Substitutions in an antibody Fv against a Reichenbachiella sulfur carrier protein

Target, the sulfur carrier protein: MKVKLNDREIQIHTENNQLIELMKTNQLYHESGIAVAINEEILPRTIWEQYQVQDNDNILIITATQGG

Starting Fv, heavy and light variable domains: VH: EVQLQQSGAELVKPGASVKLSCKASGYTFILYNIHWVKQRPGRGLEWIGRINTFDDDTKYNEKFKSKATLTVDKPSSTAYMQLSSLTSEDSAVYYCARTRIVGKYELDYWGQGTTLTVSS VL: QAVVTQESALTTSPGETVTLTCRSSTGAVTTGYYANWVQEKPDHLFTGLIGGTSNRLPGVPARFSGSLIGNKAALTITGAQTEDEAIYFCALVSKDVTVFGGGTKLTVL

Predicted structure:
């Protein structure tokens, strides 16, 4: 399947479509200071472990870091 | 293949309650809301409400808040709608339909409908 | 609560382009509401055509397209066919609320 991750199109195997694994594989998982948006809507952290990435999902990992 | 299979036709007396079902197959149930829609002949469609199948969060059309109760059974991938205190105004065809639980809110697949007849 | 208004009936001919419209009583269709178009054929057969205002759903013929025209959502059928004779419902869908229009009966003669 194809998805967007931070505006980059990527291919994902259907057997390995867990959101958490996708984040870890791309060095984007952190214990704090991040938020996930799916299709322009914030995905609550309570759902992350059960969320399976769907075909054509637009996934945005948002870092809460502010540059000064 | 995505399917929403609804329960069979119901004939009930006024004042009773009925529970309609919508069994989902061919997709991951907890990733889609289930919506319920009422159709009376010549009167178009009325949205009753939707249930988020992951966290059981419900939203209702205010008109149906005291009429309808939406639930799900996750192990069976089945959504239910209970209609209470039935009157002749509740005679209709009822549909279930799905949207993603996050974004894109597309009503892509619909059940075949369940006909409810409330006769005095 | 918002009222969604559609033409009650339209007539077209095979090969012609026809546009159905969908208007909210609360003003312009916005990104907070996603316009959906649903087709009803005989025996209560409902099929999603368009979601997200302009996204054609899988398996839907290319002659169907969705757009915004001014403050209205629009469904355009480019090169209408006799099998397109049906009732077309607009729905404005948000996270918390869905409102259906009254439906447009399209006749193709």
């Amino acid at each position: 399947m194809k998805v967007k991750l931070n505006d980059r199109e990527i291919q994902i195997h259907t057997e390995n479509n867990q959101l958490i694994e996708l984040m870890k594989t791309n060095q984007l998982y952190h214990e704090s200071g991040i938020a996930v948006a799916i299709n322009e809507e914030i995905l609550p952290r309570t759902i992350w472990e059960q969320y399976q990435v769907q075909d054509n999902d637009n996934i945005l990992i948002i870092t809460a870091t502010q540059g000064g | 293949e995505v399917q929403l299979q609804q329960s069979g036709a119901e004939l009930v007396k006024p004042g009773a309650s009925v529970k309609l079902s919508c069994k989902a197959s061919g997709y991951t149930f907890i990733l889609y809301n289930i919506h319920w829609v009422k159709q009376r002949p010549g009167r178009g469609l009325e949205w009753i409400g939707r249930i988020n199948t992951f966290d059981d969060d419900t939203k209702y059309n205010e008109k149906f808040k005291s009429k309808a109760t939406l639930t799900v059974d996750k192990p069976s991938s089945t959504a239910y709608m209970q209609l209470s205190s039935l009157t002749s105004e509740d005679s209709a065809v009822y549909y279930c339909a799905r949207t993603r639980i996050v974004g894109k809110y597309e009503l892509d697949y619909w059940g075949q409908g369940t006909t409810l007849t409330v006769s005095s | 609560q918002a009222v969604v208004t559609q033409e009650s009936a339209l007539t077209t001919s095979p090969g012609e382009t026809v546009t159905l419209t969908c208007r909210s009583s609360t003003g312009a269709v916005t990104t907070g509401y996603y316009a959906n178009w649903v087709q009803e054929k005989p025996d209560h057969l409902f099929t999603g055509l368009i979601g997200g205002t302009s996204n054609r759903l899988p398996g839907v013929p290319a002659r169907f397209s969705g757009s915004l025209i001014g403050n209205k959502a629009a469904l355009t059928i480019t090169g209408a066919q006799t099998e397109d004779e049906a009732i077309y419902f607009c729905a404005l869908v948000s996270k918390d609320v869905t409102v259906f229009g009254g439906g447009t009966k399209l006749t193709v003669l």

The site on the target comprises the helical residues T46, I47 and Q50, the strand residue I38, and the loop residues N39, E41 to P44, Y51, Q52 and Q54 to D57. Antibody residues are marked heavy or light, and unmarked residues belong to the target. Numbering runs sequentially along each chain and follows no antibody scheme.

In the starting design, heavy T28, I30 and L31 of CDR-H1 meet the stretch from Q50 to Q52, while heavy F54 of CDR-H2 rests against I47. CDR-H3, from heavy R100 to heavy Y105, spans the acidic E41 and D57 and the hydrophobic I38, L43 and Y51. Each candidate is made from, and compared with, the best design so far, called the baseline. All structures and outcomes here are predictions from a model, and none has been checked by experiment.

1. Heavy Y32->T with heavy F54->L gives a far poorer predicted binder. In the baseline, heavy Y32 grazes Q54 and heavy F54 lies against I47; with both rings gone, the model finds no reliable binding arrangement. Lost aromatic surface may be the cause, but the two effects cannot be separated.

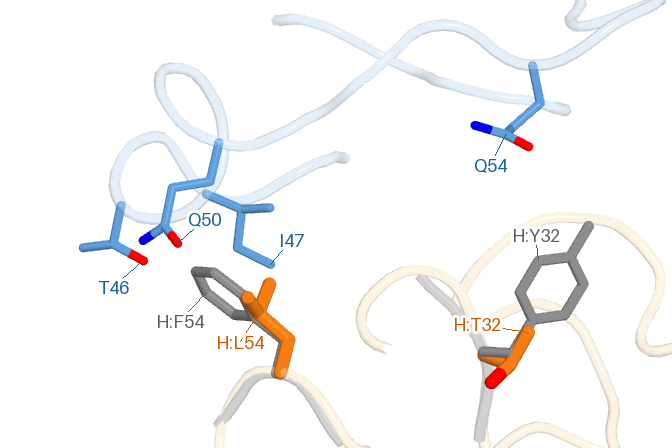
Heavy Y32->T and heavy F54->L overlaid on the baseline pose near T46, I47, Q50 and Q54, with old side chains gray, new ones orange and target residues blue. Here and below, any dashes link polar atoms that lie close in one sampled model; a bond that most other predictions lack is treated as absent in the text.

2. Heavy G103->Y is strongly disfavored by the calculation. The glycine backbone hydrogen-bonds to E41, and the tyrosine variant cannot be placed with confidence. This point in CDR-H3 probably lacks room for a ring, or needs a backbone shape that glycine adopts more easily.

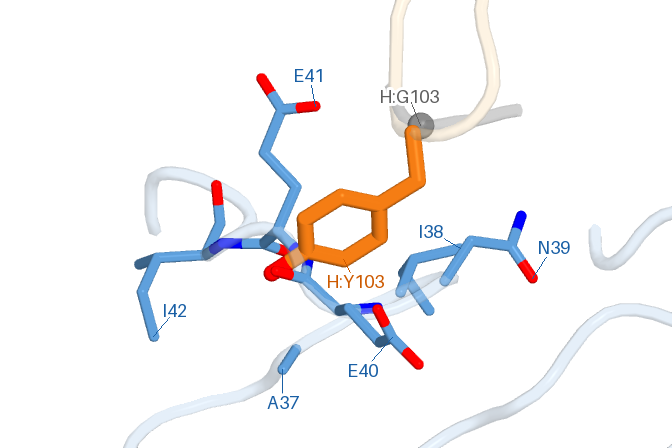
Heavy G103->Y overlaid on the baseline pose, beside target residues A37 to I42.

3. Heavy I101->L makes a better predicted binder. The side chain trades a marginal contact with E41 for one with I47. Next to it, heavy V102 gains a backbone hydrogen bond to N39, while heavy G103 loses its bond to E41. Moving the side-chain branch away from the backbone may let the loop settle differently. This candidate becomes the baseline.

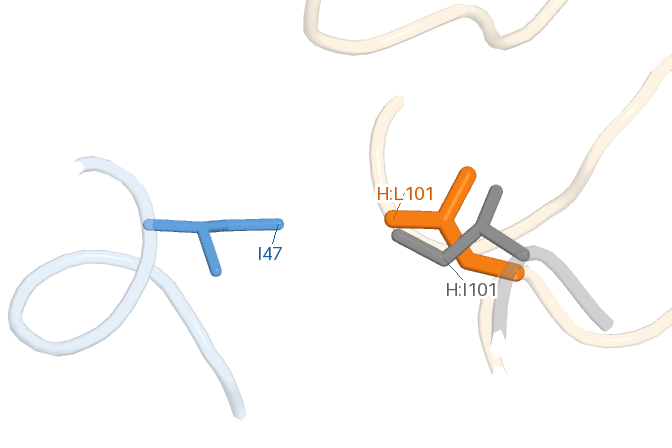
Heavy I101->L, shown with target I47.

4. Heavy F54->V together with heavy G103->A is a much poorer predicted binder. The baseline ring covers T46 and I47, and the glycine sits just within reach of N39 and E41. No dependable complex emerges for the pair. A smaller side chain at the helix, an added methyl group in the loop, or both could be responsible.

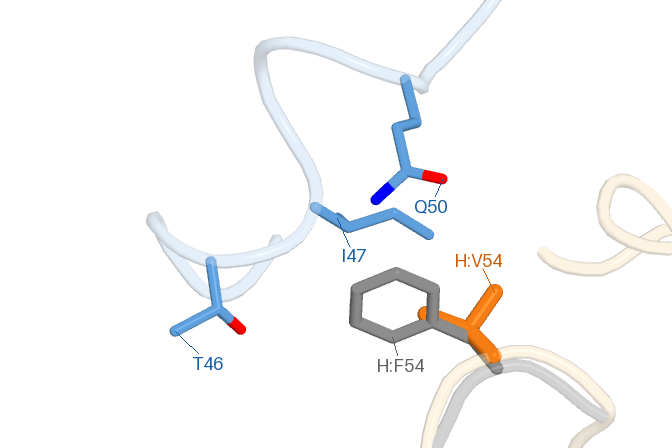
Heavy F54->V superimposed on the baseline pose, with T46, I47 and Q50.

5. Heavy F54->L with heavy Y105->D is heavily disfavored. Beforehand, heavy F54 contacts T46 and I47, and heavy Y105 both hydrogen-bonds to E41 and lies against it. Afterward the binding geometry is uncertain. Aspartate would bring a negative charge toward E41, a plausible penalty, though it is not tested alone.

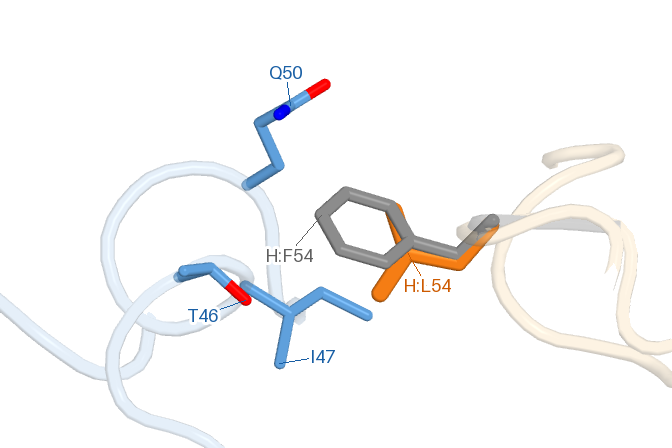
Heavy F54->L superimposed on the baseline pose, with T46, I47 and Q50.

6. Heavy T28->S with heavy L31->N is favored by the calculation. Serine gives up the threonine's hydrogen bond to Q52. Asparagine keeps the leucine's packing against Y51 and Q52 and adds hydrogen bonds to the backbone of Q50 and Q52. Elsewhere, heavy G103 regains its bond to E41, and heavy Y105 stops packing there. Pairing an amide with exposed target backbone is a likely benefit, although neither substitution is isolated. Both are carried forward.

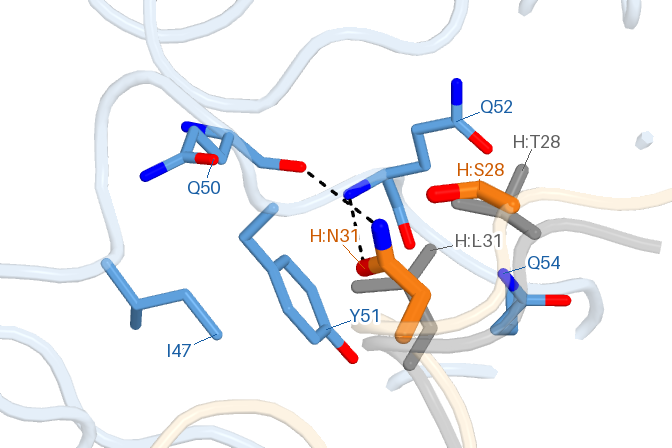
Heavy T28->S and heavy L31->N, with I47, Q50, Y51, Q52 and Q54.

7. Heavy I30->Y with light N55->S yields a far poorer predicted binder. The isoleucine's packing against Q50 and the asparagine's slight contact with N56 both disappear, and neither replacement holds a steady contact. Heavy Y105 packs against E41 again, but heavy G103 loses its bond to that residue. Either substitution could account for the decline.

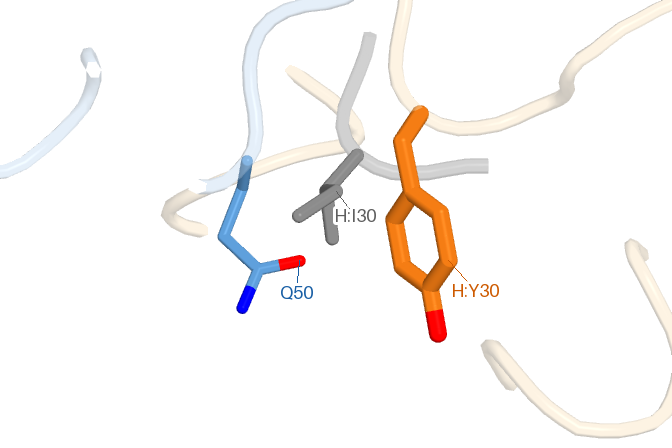
Heavy I30->Y, shown with target Q50.

8. Heavy F54->Y leaves predicted binding essentially unchanged. Tyrosine retains the packing against T46 and I47 and adds hydrogen bonds to both backbones and to the T46 side chain. The new bonds may only repay the cost of taking a hydroxyl out of water. The baseline keeps phenylalanine.

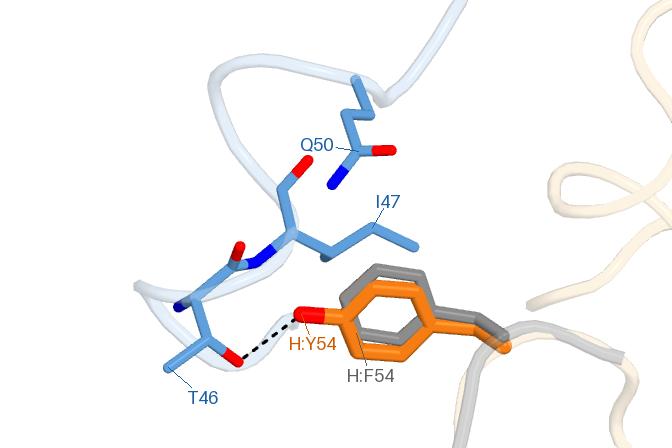
Heavy F54->Y beside T46, I47 and Q50.

9. Heavy R100->L is strongly disfavored. Arginine does three jobs here: it lies along Q54, hydrogen-bonds to the D55 backbone and forms a salt bridge with D57. The leucine variant has no trustworthy placement, probably because a short, nonpolar side chain cannot supply either polar interaction with this acidic loop.

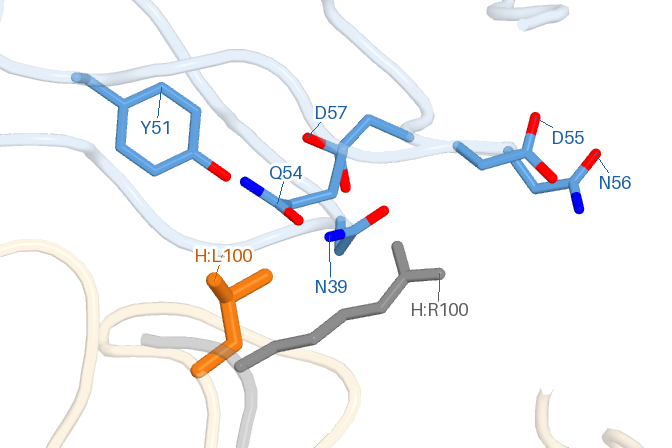
Heavy R100->L, with N39, Y51 and Q54 to D57.

10. Heavy F54->P is a poorer predicted binder. Proline still reaches I47 but no longer covers T46, and heavy N31 loses its packing against Y51. New contacts, from heavy L101 to Y51 and from light K95 to E41, apparently do not make up for the loss of a broad ring on the helix.

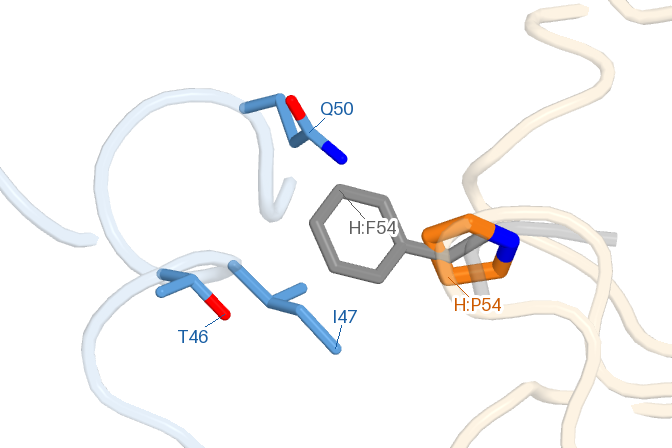
Heavy F54->P beside T46, I47 and Q50.

11. Heavy R100->I with heavy L101->F produces a much poorer predicted binder. The baseline arginine engages Q54, D55 and D57, whereas the leucine only brushes I47. The model cannot settle on a complex for this variant. Given candidate 9, losing the arginine is probably enough to explain the result, so little can be said about the phenylalanine.

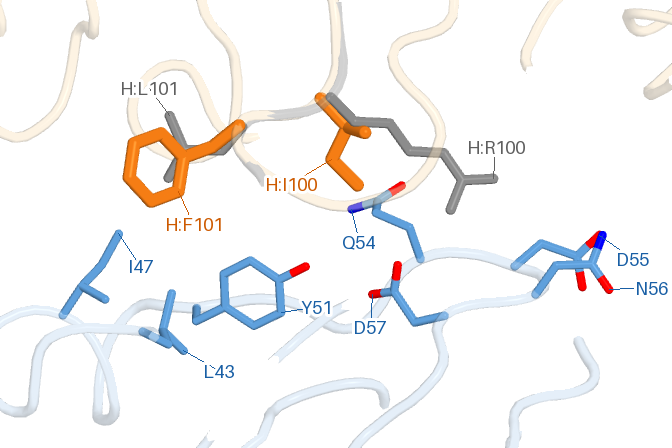
Heavy R100->I and heavy L101->F overlaid on the baseline pose, with L43, I47, Y51 and Q54 to D57.

12. Heavy I30->L is disfavored by a wide margin. Side-chain packing against Q50 gives way to a backbone hydrogen bond with the same residue, and heavy F54 also comes into contact with Q50. These modest changes do not explain so large a drop.

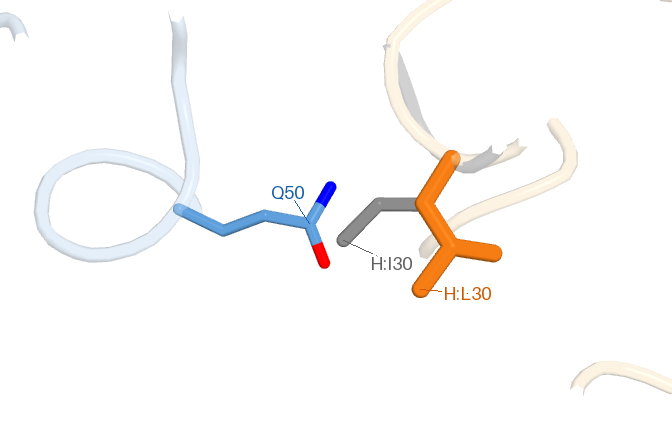
Heavy I30->L, shown with target Q50.

13. Heavy N31->I with heavy Y105->R is a far poorer predicted binder. Isoleucine packs against I47 and Q50 in place of Y51 and Q52, and cannot make the asparagine's bonds to the target backbone. Arginine replaces the tyrosine's hydrogen bond to E41 with a salt bridge. Meanwhile, heavy Y32 loses the hydrogen bond and packing it has with Q54 in this baseline, and heavy R100 loses its bond to D55. The scattered losses seem to outweigh any benefit of the new charge pair.

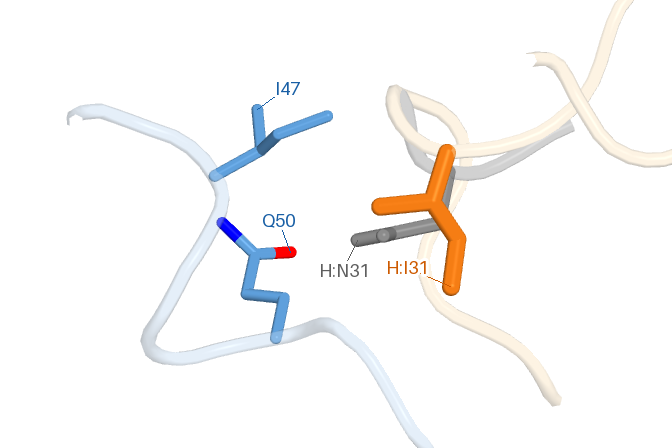
Heavy N31->I near I47 and Q50, with the baseline antibody laid onto the candidate's pose.

14. Heavy Y105->F is disfavored by the calculation. Removing the hydroxyl removes the hydrogen bond to E41, and the remaining ring makes only glancing contact. Since nothing else is substituted, this is good evidence that the hydroxyl contributes in the model, in contrast to the one added in candidate 8.

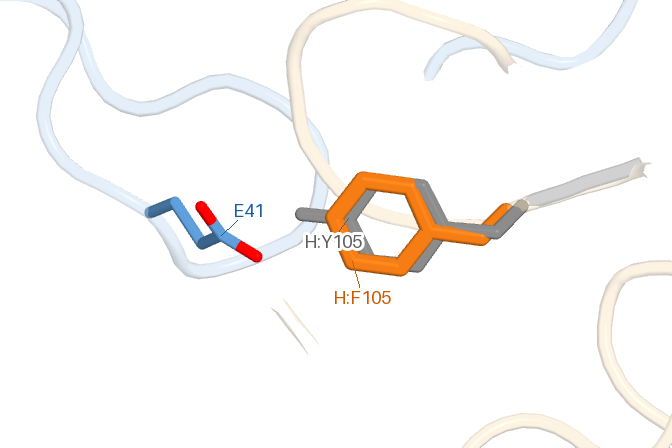
Heavy Y105->F, shown with target E41.

15. Heavy V102->K with light N55->Y gives a better predicted binder. Lysine preserves the valine's packing against I38 and E41 and its backbone bond to N39, then extends to L43 and hydrogen-bonds to the I42 backbone. Its long hydrocarbon stem and polar tip appear to suit this mixed surface, and no salt bridge with E41 is seen. In CDR-L2, tyrosine turns a faint contact with N56 into packing and adds a hydrogen bond to D55. Heavy Y32 loses its bond to Q54. Either substitution may drive the gain, and both enter the baseline.

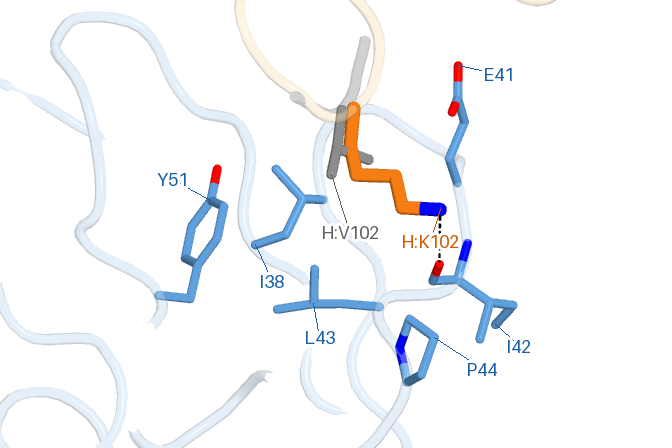
Heavy V102->K, with I38, E41 to P44 and Y51.

16. Heavy R100->F is strongly disfavored. With the arginine's links to Q54, D55 and D57 removed, no credible binding mode remains. An aromatic ring offers bulk but neither a positive charge nor a hydrogen-bond donor, which suggests that filling the space is not enough.

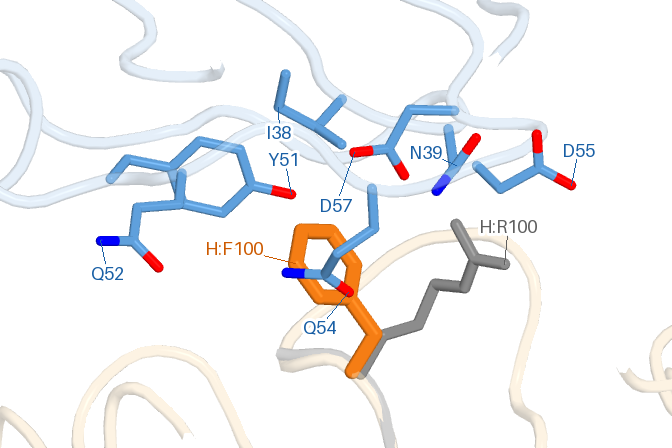
Heavy R100->F overlaid on the baseline pose, with I38, N39, Y51, Q52, Q54, D55 and D57.

17. Heavy Y105->T makes a much poorer predicted binder. In the current baseline the tyrosine both bonds to E41 and packs against it, while the threonine variant cannot be positioned reliably. Threonine also has a hydroxyl, but presumably holds it too close to the backbone to reach E41, and it lacks the ring's surface.

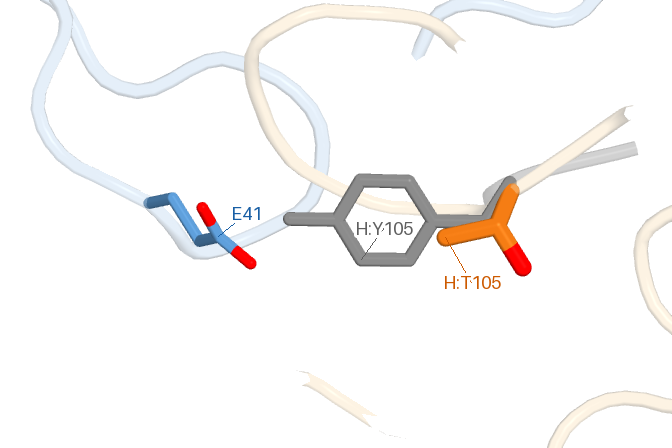
Heavy Y105->T, shown with target E41.

18. Heavy I30->Y with heavy N31->T is heavily disfavored by the calculation. The baseline pair packs against Q50 and Y51 and bonds to the backbone of Q50 and Q52; the new pair gives no convincing complex. Tyrosine may fit poorly, and threonine may be too short to replace the amide, but their shares are unknown.

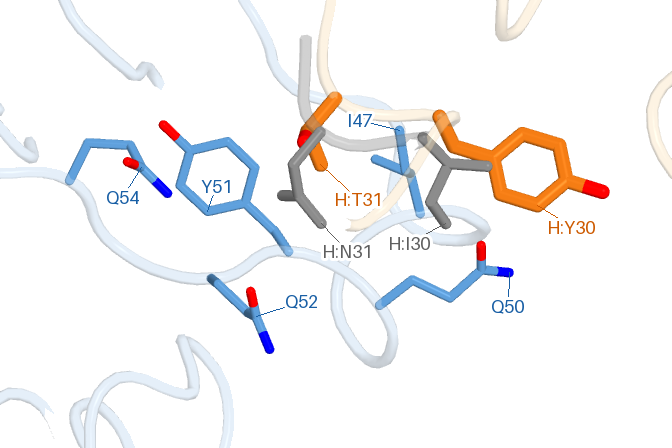
Heavy I30->Y and heavy N31->T, with I47, Q50, Y51, Q52 and Q54.

The best design overall is candidate 15, which carries heavy T28->S, heavy L31->N, heavy I101->L, heavy V102->K and light N55->Y. It is a far better predicted binder than the starting Fv, and its interface is modelled with confidence.

Final Fv: VH: EVQLQQSGAELVKPGASVKLSCKASGYSFINYNIHWVKQRPGRGLEWIGRINTFDDDTKYNEKFKSKATLTVDKPSSTAYMQLSSLTSEDSAVYYCARTRLKGKYELDYWGQGTTLTVSS VL: QAVVTQESALTTSPGETVTLTCRSSTGAVTTGYYANWVQEKPDHLFTGLIGGTSYRLPGVPARFSGSLIGNKAALTITGAQTEDEAIYFCALVSKDVTVFGGGTKLTVL

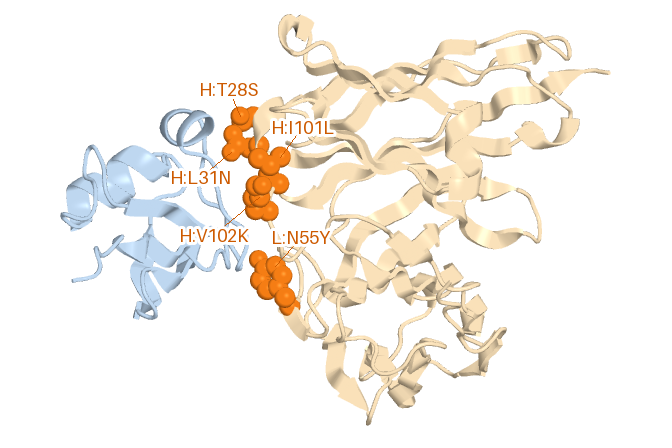
The whole final complex, with the target pale blue, the antibody pale orange and the side chains that differ from the start as orange spheres.

For this target, the predictions favor an interface centered on CDR-H3, with polar partners for both D57 and E41. They prefer arginine at heavy 100 to pair with D57, and tyrosine at heavy 105 to carry a hydroxyl out to E41. Between these, they favor leucine over isoleucine at heavy 101 and glycine at heavy 103. Heavy K104 contacts N39 and N56 but is never varied. Lysine at heavy 102, lying across I38, E41 and L43, is favored jointly with tyrosine at light 55, which meets D55 and N56.

Around the helix, the predictions favor an aromatic ring at heavy 54, either phenylalanine or tyrosine, and isoleucine at heavy 30 against Q50. Asparagine at heavy 31, introduced alongside serine at heavy 28, supplies bonds to the target backbone. The calculation argues against hydrophobic replacements at heavy 100, bulk at heavy 103, phenylalanine or threonine at heavy 105, proline at heavy 54, and even the conservative change to leucine at heavy 30. An added hydrogen bond or salt bridge does not by itself improve predicted binding, so each should be weighed against the contacts it displaces.